# Reshaping a two-helix minibinder against a ciliate globin

What is the target? It is a globin from the ciliate *Blepharisma stoltei*, and the sequence here may be one domain of it. Globins are best known as heme-binding proteins.

Target sequence: MLYRYGNIEFWNHAIVILHEKLRSDPTLRHYFERRTPSEVQSINFAILKAGLGYADDNYEEVLKYAHQDRGITQDHMTRFITYLRQTLYEVGIEPEDINIIIGRISEYTPYIVDE

What is the starting design? It is a minibinder of 67 residues that lays two helices against the target.

Starting design: SERARELFELMMYDIPSFRRFARDVREEMEEDGASEEEIREQMEDLEEYMRDFVRSFLSDIAEAARQ

Computed backbone of the complex, before any changes:
């Protein structure tokens, strides 16, 4: 899927748009504040890999460790997914591919959300 | 400093992950029948992205170490 819409620069641009939406949501923005450029790029790379189907085998464990005890709720995850879907639509990704990407990202919810 | 150590550890995790990512992309392109030129162009773009990634980490690590 990566090269069907150009290259990694296309997908990185899409993720930049996503971050603008996330930072504009008062409920979510504190999870993304005070991040260095390299940390933002690392987060972007992780989202890109997971959405495009290139996540590492142990990625679920990494997600659980990174998000444990941060108070992330189902509402937070639902908001993130909504912004991701809007972003993918805005950059011109076909609806079928949007659903595939969203499906992949949604499967990580149990490793991100606190009960 | 604790901050510099955290950034270094994140970078050391991401570099091998990026190498696996690049390999998987090449394999997918080969399976899809992409030309050698198409594959070369994608790999060059990925390599440039990785260099910028590492450069950004090294800059932030240096800044954190001065704190």
């Amino acid at each position: 899927m990566l090269y069907r819409y150009g290259n990694i620069e296309f997908w990185n641009h899409a993720i930049v748009i996503l971050h603008e939406k996330l930072r504009s949501d008062p409920t979510l923005r504190h999870y993304f504040e005070r991040r260095t450029p390299s940390e933002v790029q690392s987060i972007n790379f992780a989202i890109l890999k997971a959405g495009l189907g290139y996540a590492d085998d142990n990625y679920e464990e990494v997600l659980k460790y990174a998000h444990q005890d941060r108070g992330i709720t189902q509402d937070h995850m639902t908001r993130f997914i909504t912004y991701l879907r809007q972003t993918l639509y805005e950059v011109g990704i076909e609806p079928e591919d949007i659903n595939i990407i969203i499906g992949r990202i949604s499967e990580y919810t149990p490793y991100i959300v606190d009960e | 400093s604790e901050r510099a150590r955290e950034l270094f550890e994140l970078m050391m995790y991401d570099i091998p992950s990026f190498r696996r990512f690049a390999r998987d992309v090449r394999e997918e392109m080969e399976e899809d029948g992409a030309s050698e030129e198409e594959i070369r162009e994608q790999m060059e773009d990925l390599e440039e992205y990785m260099r910028d990634f590492v450069r950004s980490f090294l800059s932030d690590i240096a800044e954190a170490a001065r704190q």

How does it sit? On helix 1, the binder's Phe21 reaches into a pocket lined by the target's Leu2, Ile8, Phe45, Lys49 and Tyr54, while Arg3 and Arg20 form salt bridges with Glu39 and Asp56. Further along, Glu28, Met29 and Asp32 meet Tyr54 and Tyr3. On helix 2, Gln42 and Asp45 sit by Asn7, Leu46 and Tyr49 rest on Ile8, and Phe53, Ser56, Phe57 and Asp60 cover the stretch from Thr36 to Phe45.

How far can this be trusted? Every structure and every outcome described here is computed; none has been measured.

## Phe53Tyr and Phe57Gln

Both swaps are on binder helix 2. Phe53 packs against the target's Gln41, Ser42 and Phe45, and Phe57 packs on Ser38. Is binding enhanced by this variant?

No, it is predicted to be diminished, so the starting design remains the running best. Tyr53 loses Phe45, while Gln57 stays on Ser38 and adds a hydrogen bond. A likely reason is that polar groups are added where nonpolar packing had served, though the two swaps can't be separated.

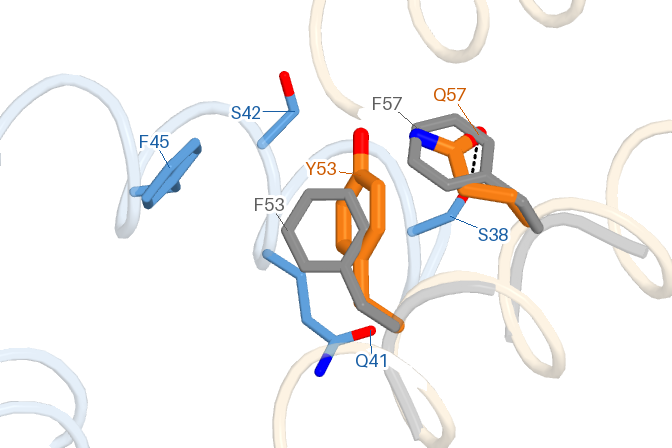
Close-up of Phe53Tyr and Phe57Gln, with the old side chains gray, the new ones orange, and the target's Ser38, Gln41, Ser42 and Phe45 blue. Throughout, dashed lines are the polar contacts of just the one model drawn; the discussion ignores those that don't recur across predictions.

## Phe21Met

Phe21, on helix 1, touches the target's Leu2, Ile8, Phe45, Lys49 and Tyr54. Does trading it for methionine weaken or strengthen binding?

Neither; predicted binding holds steady, and the running best is unchanged. Met21 keeps only Phe45 and Tyr54. Perhaps a flexible nonpolar side chain is enough here, even with fewer neighbors.

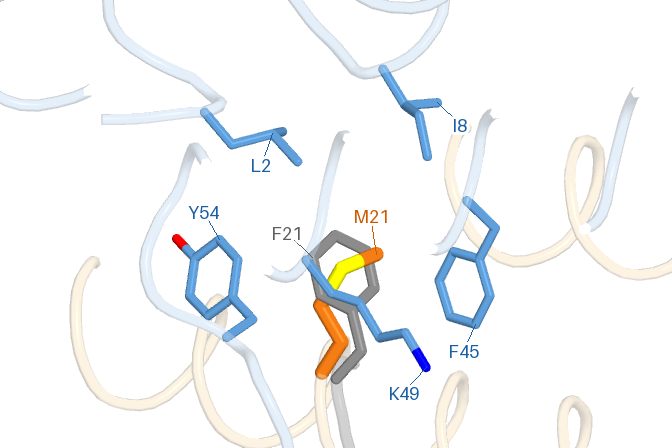
Close-up of Phe21Met beside the target's Leu2, Ile8, Phe45, Lys49 and Tyr54.

## Glu48Arg and Phe53Met

On helix 2, Glu48 lies near the target's Glu9, a pairing of like charges. Phe53 again starts out against Gln41, Ser42 and Phe45. What is the predicted consequence of this variant?

Improvement. Both swaps carry forward into a new running best. Arg48 makes no lasting contact yet, and Met53 keeps only Gln41, so the gain doesn't come from added contacts. Relief of the repulsion near Glu9 is a plausible cause, but the swaps were made together and the credit stays shared.

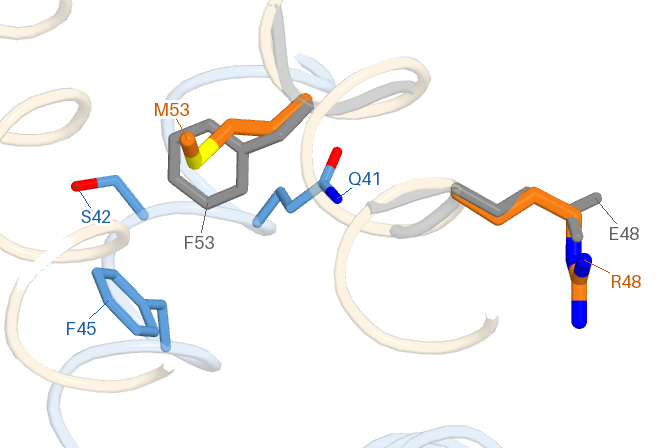
Close-up of Phe53Met and Glu48Arg, with the target's Gln41, Ser42 and Phe45.

## Arg3Asn and Arg20Val

These two helix 1 arginines each hold a salt bridge, Arg3 with the target's Glu39 and Arg20 with its Asp56. If both are removed, do we lose affinity?

No, affinity is predicted to be kept, and the running best stays in place. Neither Asn3 nor Val20 makes a lasting contact with the target. The likely reading is that these two ion pairs add little on balance, perhaps because charged groups give up favorable contact with water to form them.

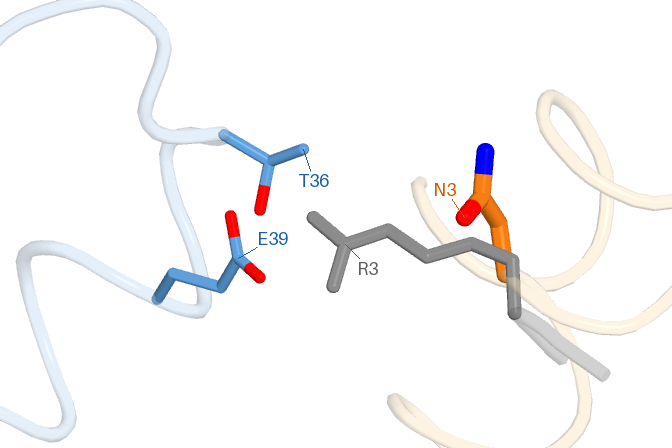
Close-up of Arg3Asn, with the target's Thr36 and Glu39.

## Tyr49Phe

Tyr49, on helix 2, packs on the target's Ile8 and Asn12. The swap removes only its hydroxyl. Which describes the variant better, a stronger binder than the running best or a weaker one?

Neither; the two are predicted to bind equivalently, and the running best stands. Phe49 touches the same two residues. The ring probably does the work here, since the hydroxyl had no hydrogen bond to the target.

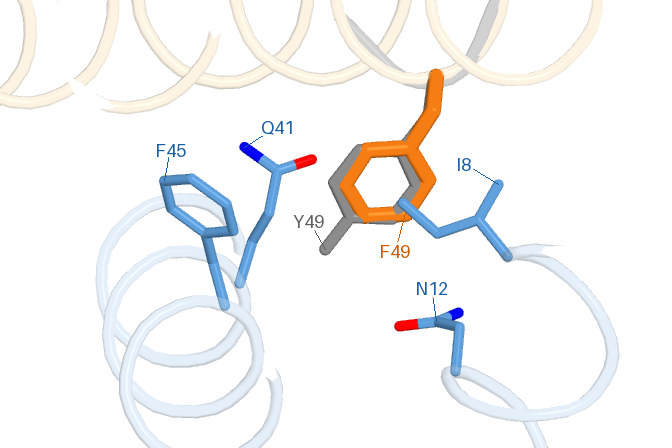
Close-up of Tyr49Phe, with the target's Ile8, Asn12, Gln41 and Phe45.

## Leu7Pro and Arg20Gln

Leu7 packs on the target's Glu39 from helix 1, and Arg20 pairs with Asp56. Is binding enhanced when both change?

No, it is predicted to be greatly diminished, and the running best is kept. Pro7 only grazes Ser38, Gln20 finds no lasting partner, and nearby Arg3 loses its salt bridge with Glu39. Proline tends to disrupt a helix, which may be why contacts around it are lost, though this variant alone doesn't clear Arg20Gln of blame.

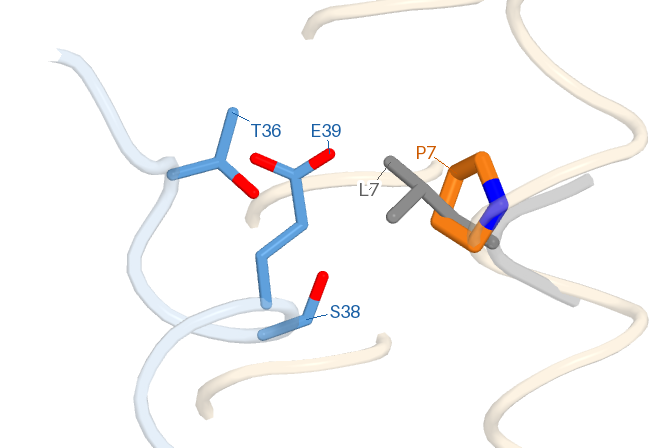
Close-up of Leu7Pro, with the target's Thr36, Ser38 and Glu39.

## Ser17Leu, Glu28Val and Met29Tyr

All three positions are on helix 1. Ser17 hydrogen-bonds to the target's Lys49 and Asp56, Glu28 hydrogen-bonds to and packs on Tyr54, and Met29 packs on Tyr3. Does this triple variant weaken or strengthen binding?

It weakens it, by a wide margin in the prediction, so none of the three is carried forward. The model can't place this variant reliably, so its new contacts can't be read. Two of the swaps replace polar partners with nonpolar side chains, which may contribute, but no single one can be blamed.

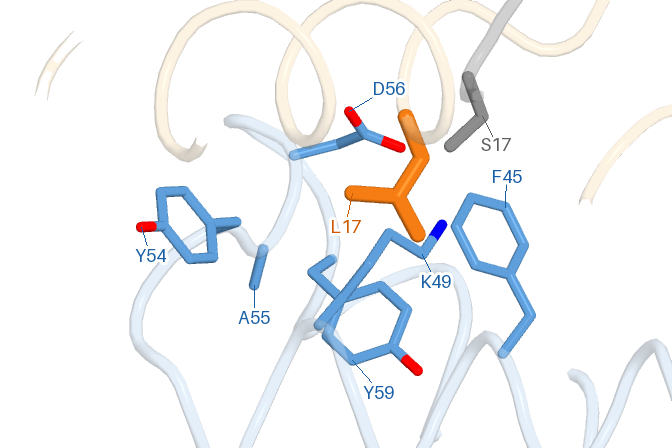
Close-up of Ser17Leu, the variant laid onto the earlier design's pose, with the target's Phe45, Lys49, Tyr54, Ala55, Asp56 and Tyr59.

## Leu7Val and Tyr13Pro

Leu7 still packs on Glu39, while Tyr13, further along helix 1, makes only glancing contact with the target's Asp56 and Val62. What does this variant do to predicted binding?

Decline, and a steep one; the running best is unchanged. Val7 skims Ser38, Pro13 touches nothing lasting, and neighboring Leu10 and Asp14 both lose Ser42. A proline within the helix is a plausible culprit, though the shorter side chain at 7 may share in the loss.

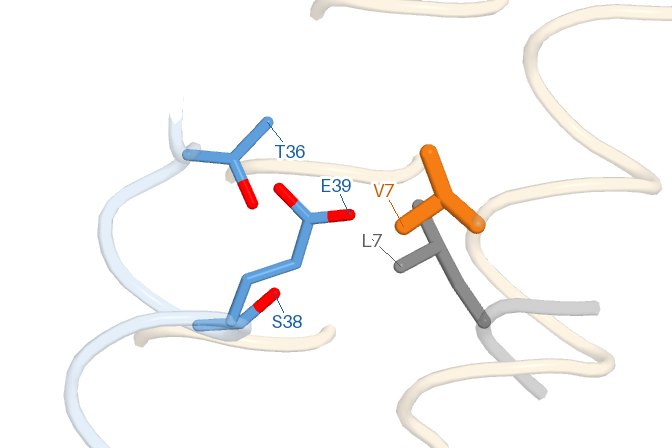
Close-up of Leu7Val, with the target's Thr36, Ser38 and Glu39.

## Asp45Gln and Asp52Leu

On helix 2, Asp45 hydrogen-bonds to and packs on the target's Asn7, while Asp52 just brushes Gln41. If we make both swaps, do we lose affinity?

No, the prediction keeps affinity where it was, and the running best remains. Gln45 still packs on Asn7 but drops the hydrogen bond, and Leu52 brushes Gln41 as before. That hydrogen bond seems to matter little, unless a small gain at 52 hides its loss.

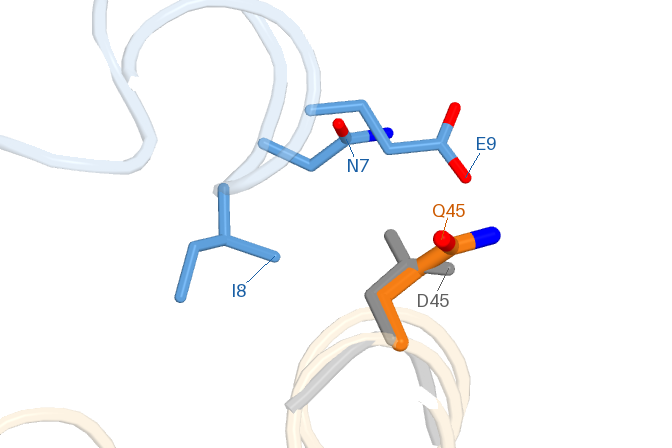
Close-up of Asp45Gln, with the target's Asn7, Ile8 and Glu9.

## Ser56Thr

Ser56, on helix 2, packs on the target's Ser38 and hydrogen-bonds to its backbone. Threonine keeps the hydroxyl and adds a methyl group. Is the result a stronger binder than the running best, or a weaker one?

A stronger binder, by prediction, and Thr56 joins the running best. The hydrogen bond is gone, but Thr56 now packs on Pro37 as well as Ser38. The extra methyl probably suits the nonpolar proline, and as a lone swap it earns the credit itself.

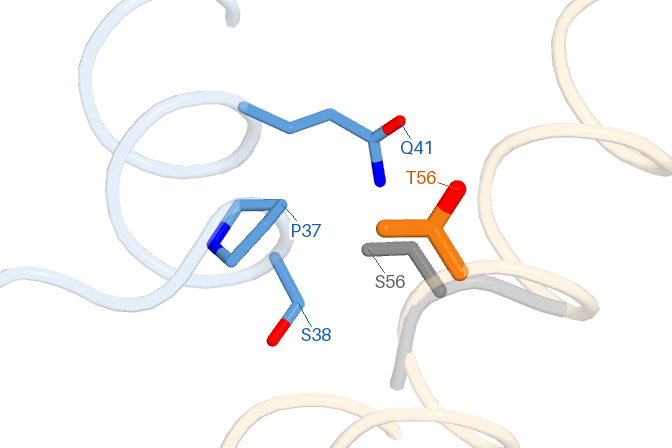
Close-up of Ser56Thr, with the target's Pro37, Ser38 and Gln41.

## Arg20Gln

Here the Arg20 swap is made by itself, giving up the salt bridge with the target's Asp56. Is binding enhanced?

No, it is predicted to be essentially unaltered, and the running best keeps its arginine. Gln20 has no lasting contact, while Tyr13 gains packing on Val62. The salt bridge appears dispensable, which makes Leu7Pro the likelier source of the earlier large loss.

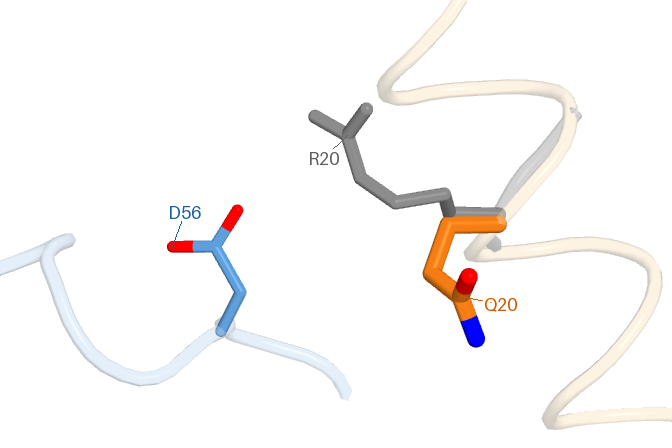
Close-up of Arg20Gln, with the target's Asp56.

## Asp14Ser and Phe57Ile

Asp14, on helix 1, hydrogen-bonds to the target's Ser42. Phe57, on helix 2, packs on Ser38. Does changing both weaken or strengthen binding?

It weakens it severely in the prediction, and the running best stays. Ser14 loses Ser42, Ile57 still rests on Ser38, and Leu7 drops its contact with Glu39. The lost hydrogen bond at 14 is the clearest change, but the aromatic ring lost at 57 could matter too.

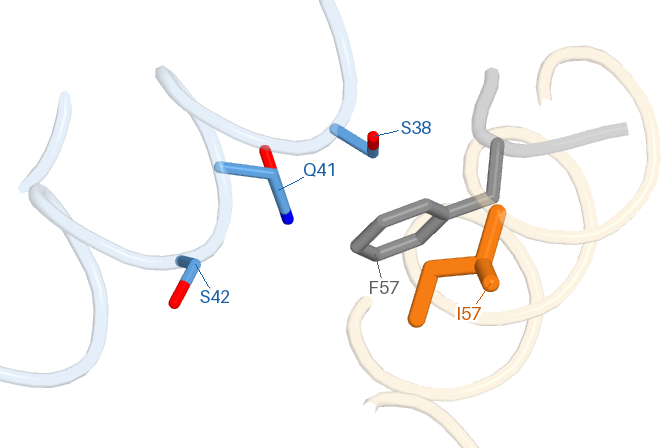
Close-up of Phe57Ile, with the target's Ser38, Gln41 and Ser42.

## Ala34Leu and Asp45Ser

Ala34 sits in the loop between the helices and has no lasting contact with the target. Asp45 hydrogen-bonds to and packs on Asn7. What is the predicted effect of this variant?

Improvement, and both swaps enter the running best. Leu34 now packs on the target's Tyr3, while Ser45 keeps its packing on Asn7 without the hydrogen bond. New nonpolar contact with an aromatic ring is a reasonable explanation, though the swap at 45 may also help.

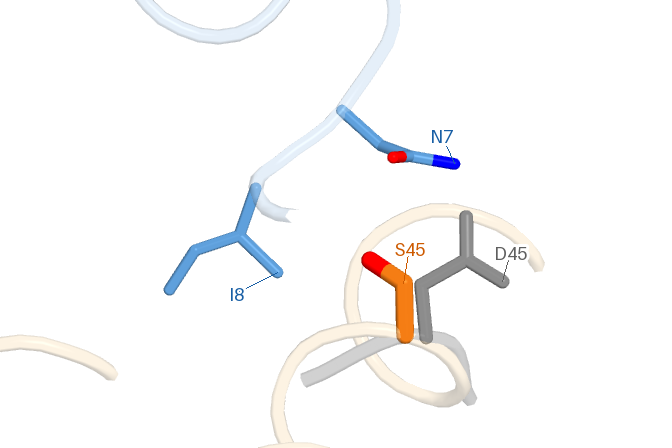
Close-up of Asp45Ser, with the target's Asn7 and Ile8.

## Phe18Leu and Leu34Phe

Phe18, on helix 1, packs on the target's Ile8 and Phe45, and the new Leu34 packs on Tyr3. If we make this pair of swaps, do we lose affinity?

No, affinity is predicted to hold, and the running best is unchanged. Leu18 keeps Phe45 but not Ile8, and Phe34 stays on Tyr3. Both positions remain nonpolar, which may be why little changes.

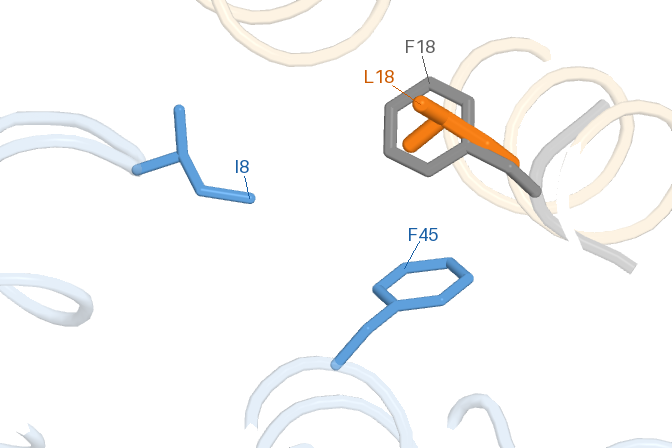
Close-up of Phe18Leu, with the target's Ile8 and Phe45.

## Asp14Glu and Asp60Glu

Asp14 hydrogen-bonds to Ser42. Asp60, near the end of helix 2, hydrogen-bonds to the target's Thr36 and Ser38, including the backbone of Ser38. Both swaps keep the charge and lengthen the side chain. Does this give a stronger binder than the running best, or a weaker one?

A far weaker one, according to the prediction, so both aspartates stay. Yet both glutamates keep their hydrogen bonds and even add packing. The direct contacts don't explain the drop; the extra length may fit poorly, as Leu10 loses Ser42 and Met53 loses Phe45.

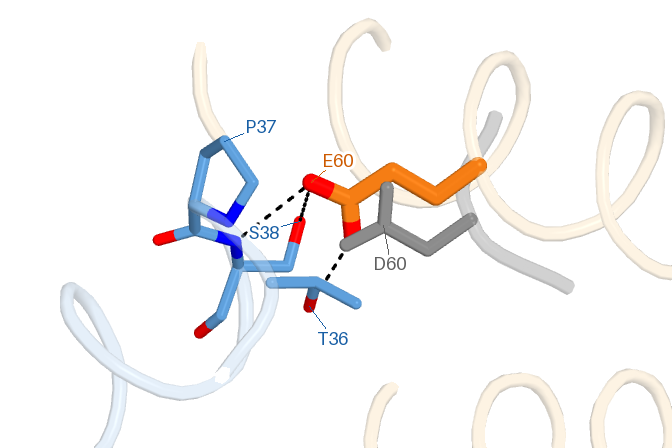
Close-up of Asp60Glu, with the target's Thr36, Pro37 and Ser38.

## Phe18Ala, Ser45Thr and Asp60Leu

Phe18 packs on Ile8 and Phe45, Ser45 packs on Asn7, and Asp60 holds its hydrogen bonds to Thr36 and Ser38. Is binding enhanced by changing all three?

No, it is predicted to be strongly diminished, and the running best holds. The variant has no dependable modelled position, so its contacts stay unknown. Leucine can't replace aspartate's hydrogen bonds and alanine offers little packing surface, so either could contribute.

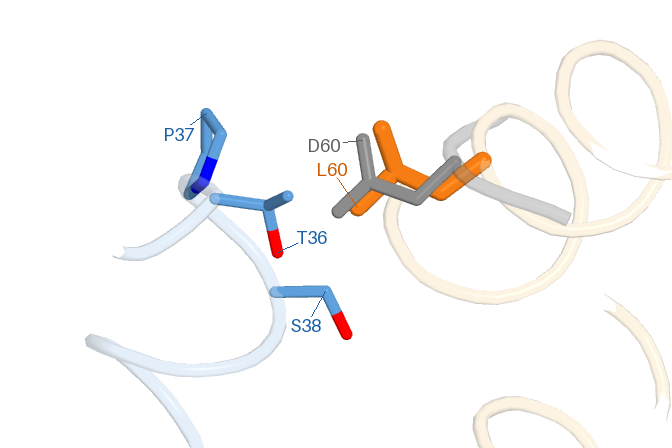
Close-up of Asp60Leu, with the target's Thr36, Pro37 and Ser38.

## Arg3Lys, Phe21Leu and Asp52Asn

Arg3 pairs with Glu39, Phe21 touches Leu2, Ile8, Phe45, Leu48, Lys49 and Tyr54, and Asp52 brushes Gln41. Does this variant weaken or strengthen binding?

It strengthens it, the prediction says, and all three swaps join the running best. Lys3 keeps the salt bridge and Asn52 still brushes Gln41. Leu21 retains only Tyr54, while Asp14 and Ser17 now pack on Phe45 and Tyr13 hydrogen-bonds to Asp56. That rearrangement may offset the lost ring, but the contacts don't settle which swap helps.

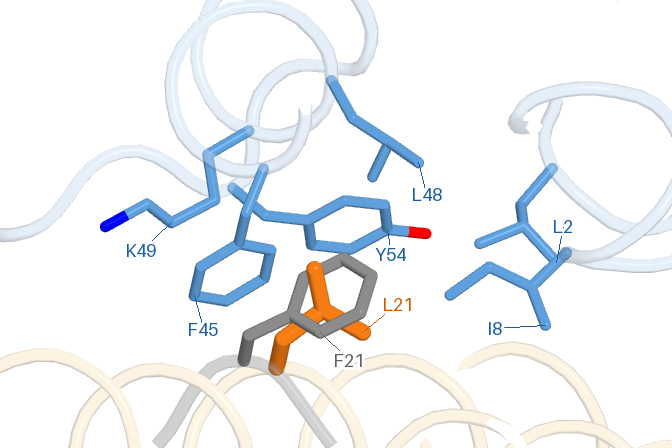
Close-up of Phe21Leu, with the target's Leu2, Ile8, Phe45, Leu48, Lys49 and Tyr54.

## Leu34Asn and Arg48Phe

Leu34 packs on Tyr3. Arg48, which had no lasting partner when first introduced, now forms a salt bridge with the target's Glu9. What does the variant do to predicted binding?

Decline, so the running best keeps both residues. Asn34 swaps packing for a hydrogen bond to Tyr3, and Phe48 has no lasting contact. Phenylalanine can't pair with Glu9's charge, a likely part of the loss, though the change at 34 may weigh in as well.

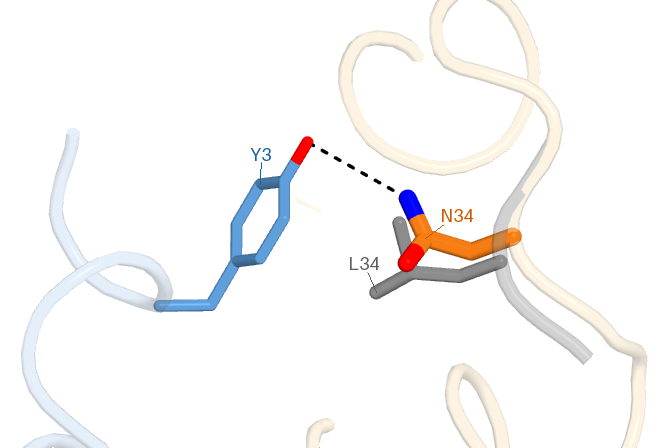
Close-up of Leu34Asn, with the target's Tyr3.

## Ser17Asn and Glu28Leu

Ser17 packs on Phe45 and hydrogen-bonds to Lys49 and Asp56. Glu28 packs on Tyr3 and Tyr54, with a side-chain hydrogen bond to Tyr54 and a backbone one to Tyr3. If we swap both, do we lose affinity?

Yes, affinity is predicted to fall, and the running best stands. Asn17 keeps only Phe45, and Leu28 keeps everything but the hydrogen bond to Tyr54. The lost polar contacts probably account for the decline, in shares that can't be divided.

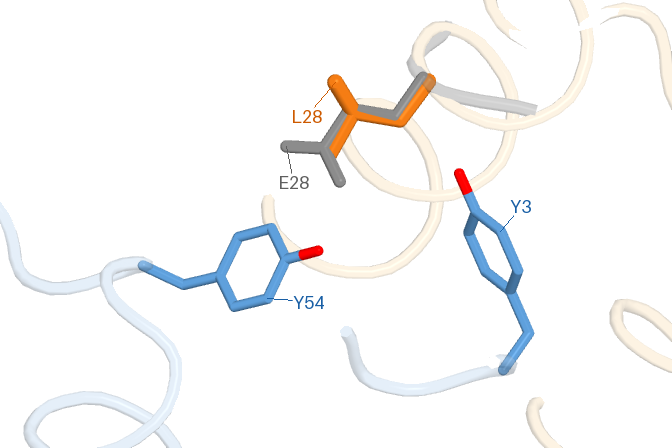
Close-up of Glu28Leu, with the target's Tyr3 and Tyr54.

## The overall best

Which design comes out on top? The one formed by Arg3Lys, Phe21Leu, Ala34Leu, Asp45Ser, Glu48Arg, Asp52Asn, Phe53Met and Ser56Thr together. It is predicted to bind far better than the start, with a confidently modelled interface.

Final design: SEKARELFELMMYDIPSFRRLARDVREEMEEDGLSEEEIREQMESLERYMRNMVRTFLSDIAEAARQ

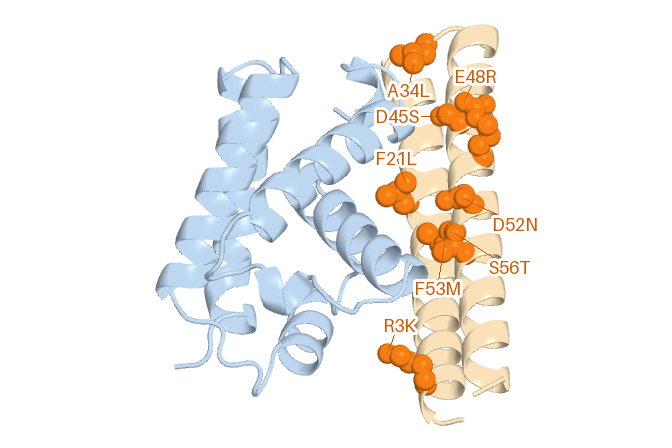
The whole final complex, with the target pale blue, the binder pale orange, and the side chains that differ from the start shown as orange spheres.

## What this target wants from a binder

Which positions carry the interface? The predictions favor a nonpolar face on helix 1, with Leu7 by Glu39, Phe18 by Ile8 and Phe45, and a nonpolar residue at 21 by Tyr54. Position 21 tolerates methionine alone, and leucine appears in a winning set. Leucine or phenylalanine at 34 suits Tyr3.

Where do polar side chains belong? Asp14 by Ser42 and Asp60 by Thr36 and Ser38 look worth keeping, since every variant that changes either one fares far worse, always in company with other swaps. Ser17 and Glu28 look similar, with the same caution. Threonine at 56 has the clearest support, because it was tested alone beside Pro37 and Ser38. Near Glu9, a positive charge at 48 seems better than a negative one.

What can flex? The salt bridge from Arg20 to Asp56 looks expendable, as does the hydroxyl of Tyr49.

What should be avoided? The predictions speak against proline inside helix 1, a negative charge facing Glu9, and lengthening Asp14 and Asp60 together. They also caution against counting contacts: some swaps that lose several cost nothing, and some that keep them all still fail.